# Shaping a nanobody against an AbiEii/AbiGii family toxin

The target is an Actinomycetes protein of the nucleotidyl transferase AbiEii/AbiGii toxin family: MTTHDLLAQQGGLRAEADVVCADLGLAELLGTRGEAVRVGSAALGLMVRRDLDITVVCPRLDAATAKAVADIGAELAVHDRVRQVRFRNDTGPWNADPAAYPDGLYLGVEYRGGDGRDWTLDLWFVDEPDRQPDLAHLRTLPPRLDDAHRRTILRIKEALAARPDDGGRAPSYDVYRAVLDDGVTTVGEFDAWRTRALD

The starting binder is a nanobody (VHH): EVQLVESGGGLVQAGGSLRLSCAASGFLFEFYDMGWYRQAPGKQRVVVASIDIAGITDYANSVKGRFTISRDNAKNTVYLQMNSLKPEDTAVYYCARDNSNLNPGSLSWGQGTQVTVSS

Co-folded model of the target and the binder:
């Protein structure tokens, strides 16, 4: 498979993500609680999997907002193509790393399209957008990416996705840092890089 | 309550220059691709220039080398510098926010500013 094929494949996945968002009515549904912003690999044009990440910037994360987010989850759970919705409260005492991440509410959605393809959607609701790394990455990462970087990142991410393991998967941002900061070009180099970074 | 307010249009002689501004409010400006479109009398509205969230630009062939789109995220403003204007550039120019983030093919529009290029 050539690297130009990976860019075309990524483009196809982004187009599929648009269809999923439209089918779920996400723009209208999430817009009731704040401003919804696509983040992560779909927004960066670096997709290798059917995963969609959205951050919703809310005015505040109070009890009324938590109830409204749970109501959005209930609406999604009865959609014909949704298999599962998970709600998680990561605010206050439930925020595992408040120094690194803002408080958030989370909806995890498992969706199956009419074509039988499964999607995972991660919907985060935050009221401190300046502290959300995924939002910052939308401005800071694209200027550093040229076509060669994109092909290298996609190649490494595809190799990682092909591995049969389930836990311990490296965050996509680690791949981006390895390539952009340290010139990593292969999955083998990434594995070595990751060992040093965890030290 | 997305608001896009264009300014800077007017009457100019062929070969002249104009700079259009679009003041944006009511949304998180830095997270949206922005564009300029134009509509000549009796014609469909067409893209002139676009600028994505990272500042990467694209232009219609008819304006390449003459027009420059830019953005200032601190001022929530997008600009169109128009040089070497021709009579065929006469149109209403619209600022647009690209809503494709969650709503592909959807645009939000300003009210437009008239540009008239006399021969």
């Amino acid at each position: 498979m050539t690297t130009h094929d990976l860019l075309a494949q990524q483009g196809g996945l982004r187009a599929e993500a648009d269809v999923v968002c439209a089918d779920l009515g996400l723009a209208e549904l999430l817009g009731t609680r704040g401003e919804a912003v696509r983040v992560g690999s779909a927004a960066l044009g670096l997709m290798v999997r059917r995963d969609l990440d959205i951050t919703v910037v809310c005015p505040r994360l109070d009890a009324a907002t938590a109830k409204a987010v749970a109501d959005i989850g209930a609406e999604l759970a009865v959609h014909d193509r949704v298999r599962q919705v998970r709600f998680r409260n990561d605010t206050g005492p439930w925020n595992a790393d408040p120094a690194a991440y803002p408080d958030g509410l989370y909806l995890g959605v498992e969706y199956r399209g009419g074509d039988g393809r499964d999607w995972t959607l991660d919907l985060w609701f935050v009221d401190e957008p300046d502290r959300q790394p995924d939002l910052a990455h939308l401005r800071t990462l694209p200027p550093r990416l040229d076509d060669a970087h994109r092909r290298t990142i996609l190649r490494i991410k595809e190799a990682l996705a092909a591995r049969p393991d389930d836990g311990g998967r490296a965050p996509s941002y680690d791949v981006y840092r390895a390539v952009l900061d340290d010139g990593v070009t292969t999955v083998g180099e990434f594995d070595a890089w990751r060992t040093r970074a965890l030290d | 309550e997305v608001q896009l307010v264009e300014s800077g249009g007017g009457l100019v002689q062929a070969g002249g220059s104009l700079r259009l501004s679009c003041a944006a409010s009511g949304f998180l400006f830095e997270f949206y691709d922005m564009g300029w479109y134009r509509q000549a009398p009796g014609k469909q509205r067409v893209v002139v220039a676009s600028i994505d969230i990272a500042g990467i630009t694209d232009y219609a062939n008819s304006v390449k080398g003459r027009f420059t789109i830019s953005r200032d995220n601190a001022k929530n403003t997008v600009y169109l510098q128009m040089n070497s204007l021709k009579p065929e550039d006469t149109a209403v120019y619209y600022c647009a926010r690209d809503n494709s983030n969650l709503n592909p093919g959807s645009l939000s529009w300003g009210q437009g500013t008239q540009v008239t290029v006399s021969s």

The site is a target strand, E35 to R38, with helical surfaces around A27 and L138 nearby. The binder's CDR1 loop meets target E35, V37 and L138, CDR2 rests against target L138 and P142, and CDR3 lies between the strand and target A27. Numbering is sequential along each chain and follows no antibody scheme.

All structures and binding effects here are computed, not measured. Each candidate is built from and compared with the working design, the best so far.

## CDR3 and CDR1 along the strand

After N101→V and L102→V, predicted affinity for the target is lower. In the working design, binder N101 forms hydrogen bonds with target R38, while binder L102 fits against target A27, A36 and I54. The candidate cannot be placed reliably, but valine lacks both asparagine's amide and leucine's reach, and either loss could matter.

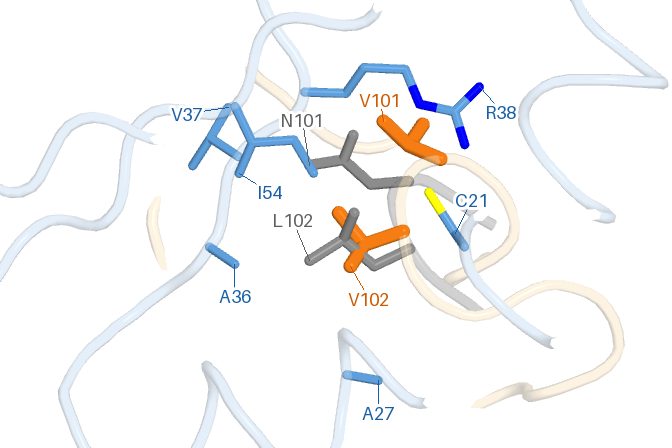
Binder N101→V and L102→V, with old side chains gray and new ones orange, near target A27, A36, R38 and I54 in blue. The close-ups each come from a single predicted structure, whose polar contacts are dashed; the text counts only contacts that most of the models share.

For F27→H with L28→N, the binding outlook is likely negative. Binder F27 only grazes target E35, whereas binder L28 lies against target E35 and V57 and hydrogen-bonds to E35 through its backbone. The new contacts are uncertain, though a polar asparagine plausibly suits V57 less well than leucine does.

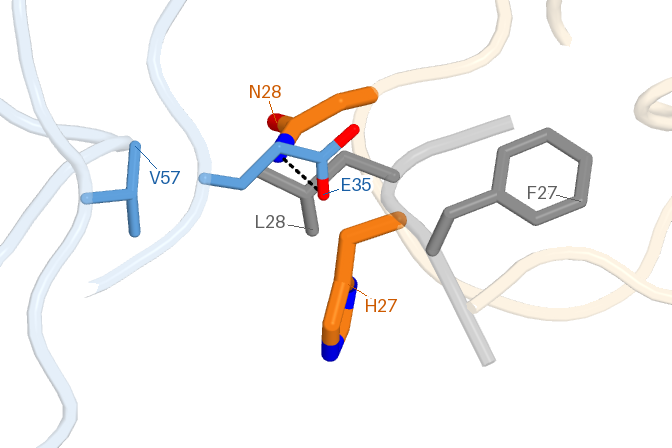
Binder F27→H and L28→N beside target E35 and V57.

The candidate with L102→W and P104→H is modelled as a compromised binder. Before the replacements, binder L102 sits among small and aliphatic target side chains, and binder P104 touches target D18. No dependable arrangement emerges afterward. Tryptophan may be too bulky here, or losing proline may relax the loop.

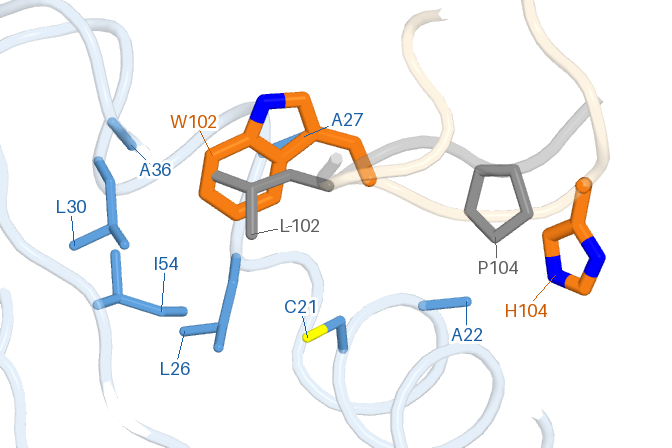
Binder L102→W and P104→H near target C21, A22, L26, A27 and I54.

## CDR3 beside target R38

The next replacements are N99→D and S100→K, and their predicted effect is a tighter hold on the target. Binder position 99 has no lasting target contact in either form, and position 100 only brushes the surface, so direct contacts do not explain the gain. Elsewhere, binder I56 gains target P142, binder F31 loses target L138, and binder E30 approaches the like-charged target D130. Both replacements enter the working design.

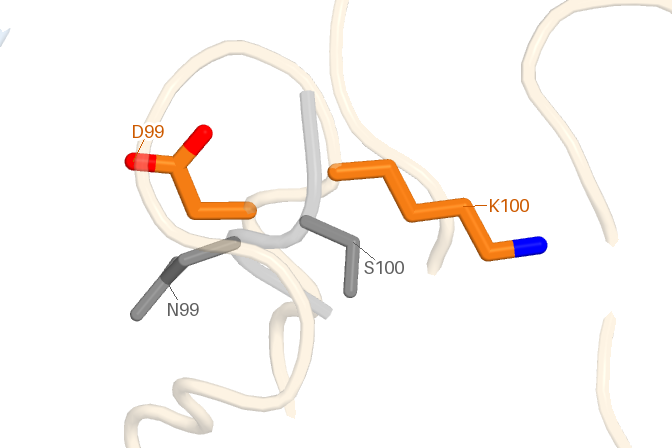
Binder N99→D and S100→K, with no target residue close enough to draw.

In the candidate with K100→S and N101→W, the computed hold on the target is stronger. Binder N101 touches target V37 and R38 and hydrogen-bonds to the latter. Tryptophan gives up those bonds but keeps both neighbours and adds target C21, A36 and I54, suggesting that a broad ring on this largely nonpolar patch repays the loss. The restored binder S100 skims target D18.

Meanwhile, binder F31 regains target L138, and binder E30 and F31 both meet target R139, with E30 leaving the like charge behind. CDR2 sheds contacts from A54 to target P143 and from I56 to target P142. Tryptophan is an appealing explanation, but it is not tested alone. The working design now carries D99 and W101, with serine back at 100.

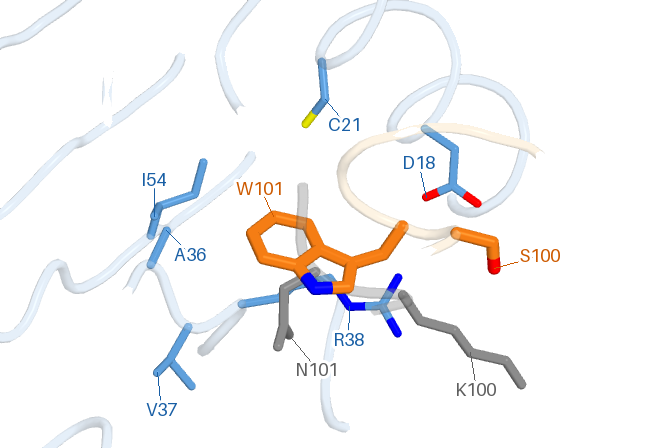
Binder K100→S and N101→W near target D18, C21, A36, V37, R38 and I54, with the old binder laid onto the new pose.

After R97→I and L102→K, predicted affinity is much lower. Binder position 97 loses a faint touch on target E35. Binder L102 now rests on target L26 and A27; lysine keeps A27 and hydrogen-bonds to the target's A36 backbone, but lets go of L26. Binder W101 also loses target V37. A charge may be costly in this greasy spot, even with a new hydrogen bond.

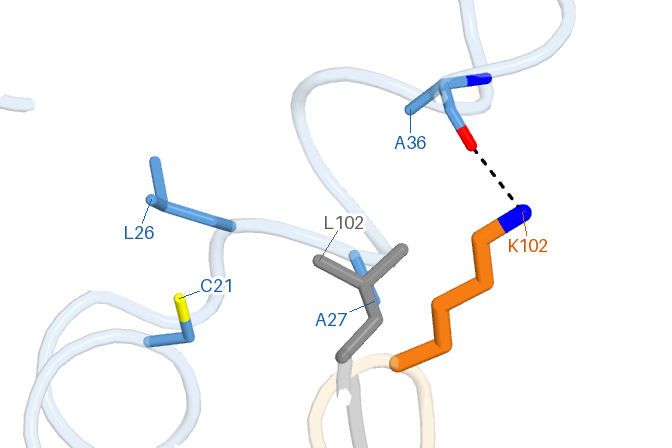
Binder L102→K beside target C21, L26, A27 and A36.

## CDR1 between the strand and target L138

With F31→I and L102→Y, the predicted binding outlook is strongly negative. Binder F31 spans target V37, L135, L138 and R139, linking strand to helix. The candidate has no trustworthy placement. Isoleucine may fail to cover what the flat ring covers, and tyrosine may fit poorly by target L26 and A27.

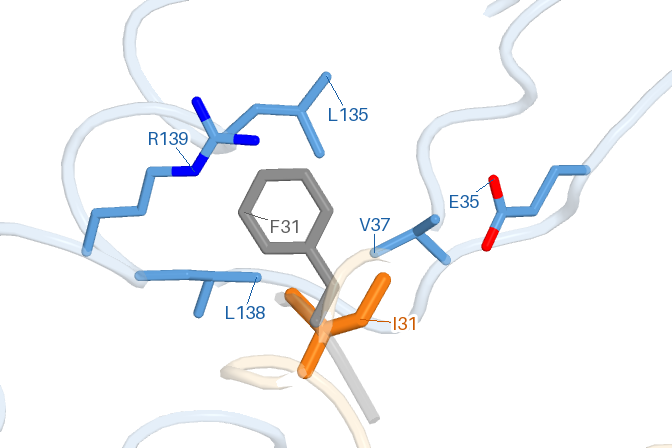
Binder F31→I among target V37, L135, L138 and R139.

The candidate with F31→L and N103→D is expected to be a severely compromised binder. Of the phenylalanine's four target partners, leucine retains only L138, while binder position 103 stays against target A27. Binder L28 also loses target E35 and V57. Salt bridges appear from binder D33 and D52 to target R38 and R14, respectively, but apparently cannot replace the CDR1 packing.

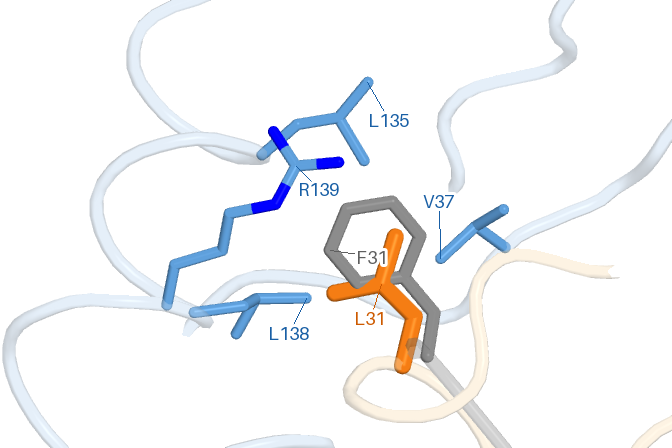
Binder F31→L with target V37, L135, L138 and R139.

The replacements F27→W and S100→M give a much looser predicted hold. Binder position 27 trades a glancing contact with target E35 for packing against target P129, and methionine finds no steady partner where serine skims target D18. Binder R97 gains a salt bridge to target E35, but binder Y32 loses its hydrogen bond and packing there. That rearrangement may cost more than the new contacts return.

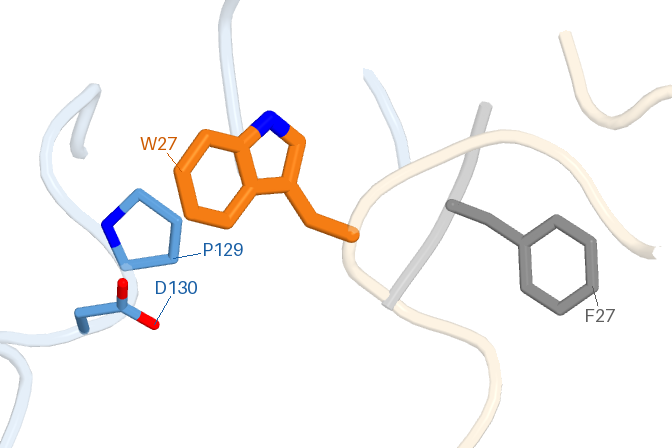
Binder F27→W near target P129 and D130, with the old binder laid onto the new pose.

In the candidate with F31→L and S100→M, the modelled hold is far weaker, and its position on the target is unresolved. Binder F31 has much more contact to lose than S100, which points toward the missing ring. However, each replacement also appears in another poor candidate, so the blame cannot be assigned.

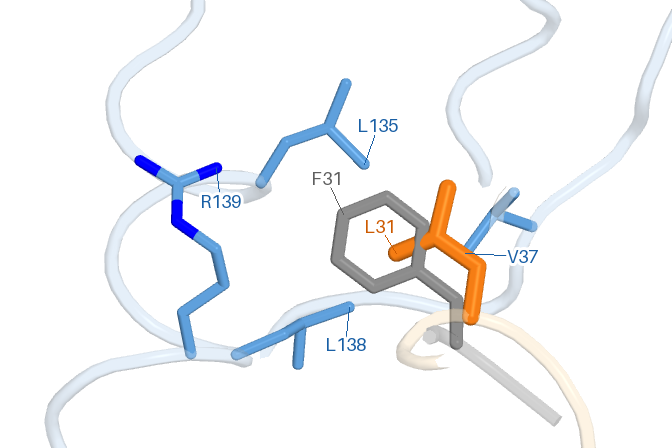
Binder F31→L facing target V37, L135, L138 and R139.

## The surface around target C21 and A27

After A54→M and L102→Y, computed affinity is much lower. Binder A54 sits against target P142, and binder L102 against target L26 and A27. Both replacements add bulk where the surfaces already meet, so crowding is plausible, although there is no reliable structure to confirm it.

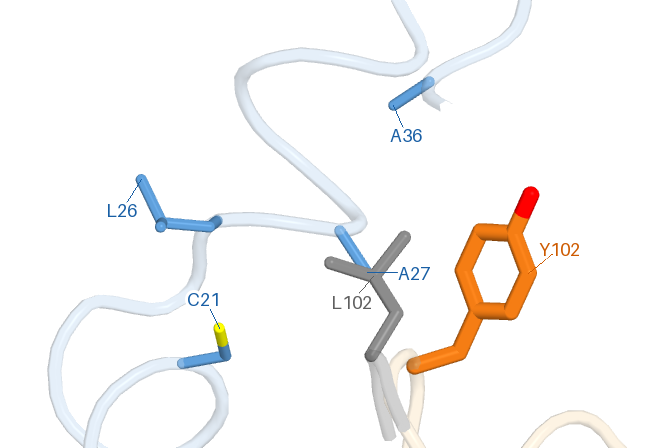
Binder L102→Y near target C21, L26, A27 and A36.

For Y32→I with L102→A, the binding outlook is likely negative. Binder Y32 hydrogen-bonds to target E35 and the A36 backbone, whereas isoleucine has no hydroxyl and merely grazes both. Alanine at binder position 102 loses target L26 and scarcely reaches A27. Both replacements thin the interface, and either could account for the decline.

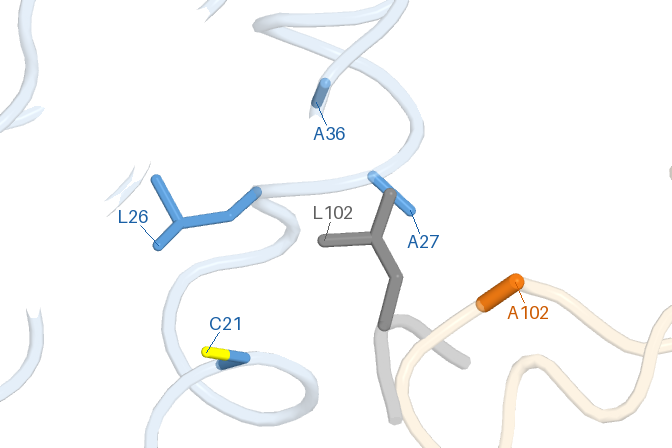
Binder L102→A beside target C21, L26, A27 and A36.

The candidate with F31→L and W101→E is predicted to be a heavily compromised binder. It removes the binder's two most widely connected rings, which share target V37, and no credible complex results. Glutamate might seem a partner for target R38, but the neighbouring C21, A36, V37 and I54 probably offer a charge little comfort.

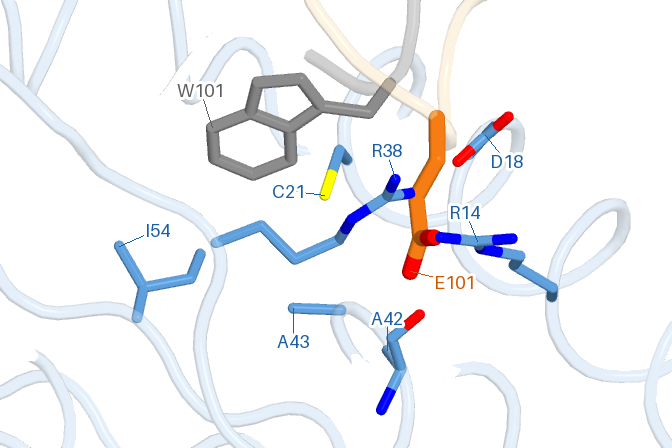
Binder W101→E near target R14, D18, C21, R38 and I54, with the candidate laid onto the earlier design's pose.

The replacements L28→R and W101→D leave the computed hold far looser. Both put charges where the working design uses hydrophobic side chains, one by target V57 and the other by target C21 and I54. The new geometry is uncertain, but stripping water from those charges is a likely cost.

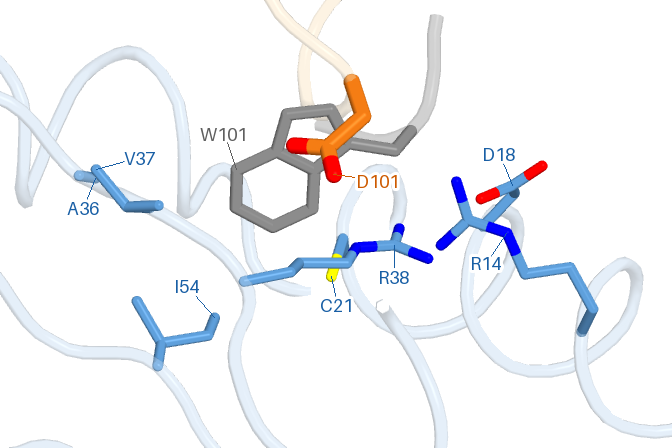
Binder W101→D near target D18, C21, V37, R38 and I54.

## The helical face at target R139 and P142

In the candidate with E30→R and L102→Y, the predicted hold is much weaker. Binder E30 forms a salt bridge with target R139, and arginine turns that pairing into two adjacent positive charges. Binder F31 also loses R139, while tyrosine at binder position 102 keeps target A27 but not L26. Repulsion and poorer packing may both contribute.

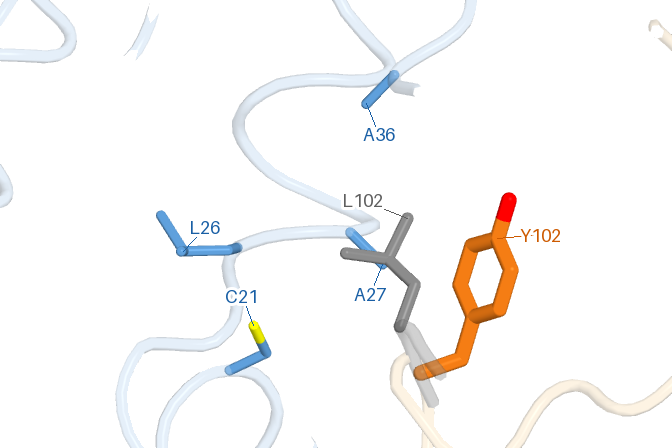
Binder L102→Y with target C21, L26, A27 and A36.

After I53→M and P104→N, expected affinity is much lower. Binder I53 nestles against target L138 and P142, whereas methionine only brushes target A43 and L138. Binder position 104 touches target A22 both before and after. Branched isoleucine may fit the helix better, and proline may provide loop rigidity that contacts alone do not reveal.

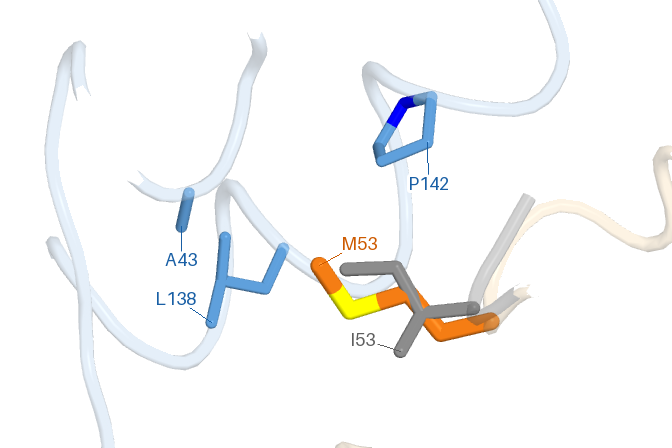
Binder I53→M near target A43, L138 and P142.

## The whole interface

The best design overall carries N99→D and N101→W: EVQLVESGGGLVQAGGSLRLSCAASGFLFEFYDMGWYRQAPGKQRVVVASIDIAGITDYANSVKGRFTISRDNAKNTVYLQMNSLKPEDTAVYYCARDDSWLNPGSLSWGQGTQVTVSS

It is predicted to bind far better than the starting nanobody, with moderate confidence in the modelled interface.

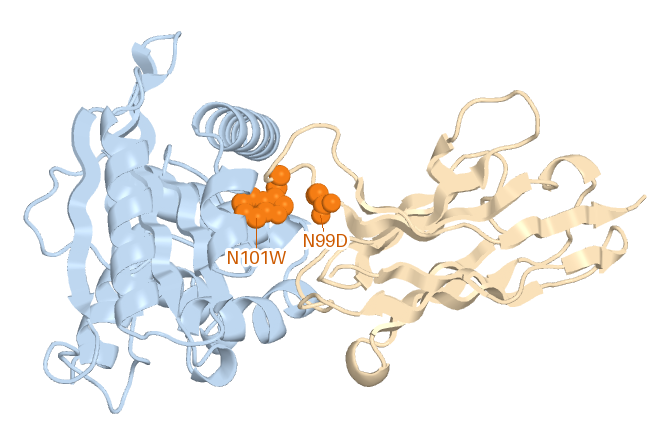
The final complex, with the target pale blue, the binder pale orange and the side chains changed by N99→D and N101→W as orange spheres.

The predictions favor two aromatic anchors on the binder: W101 across target C21, A36, V37, R38 and I54, and F31 between target V37 and the helix bearing L135, L138 and R139. Around them, they favor binder leucines at 28 and 102 against target V57 and L26/A27, compact I53 and A54 against target P142, and P104 by target A22. The favored polar contacts join binder Y32 and the L28 backbone to target E35, and an acidic binder residue 30 to target R139. Binder D99 is retained without an evident contact role.

Because replacements come in pairs, these preferences remain inferences. They argue against shrinking the aromatic anchors, putting charges at binder positions 28, 101 or 102, reversing the charge at 30, or making L102 larger or smaller. They also favor preserving the central packing over gaining salt bridges elsewhere.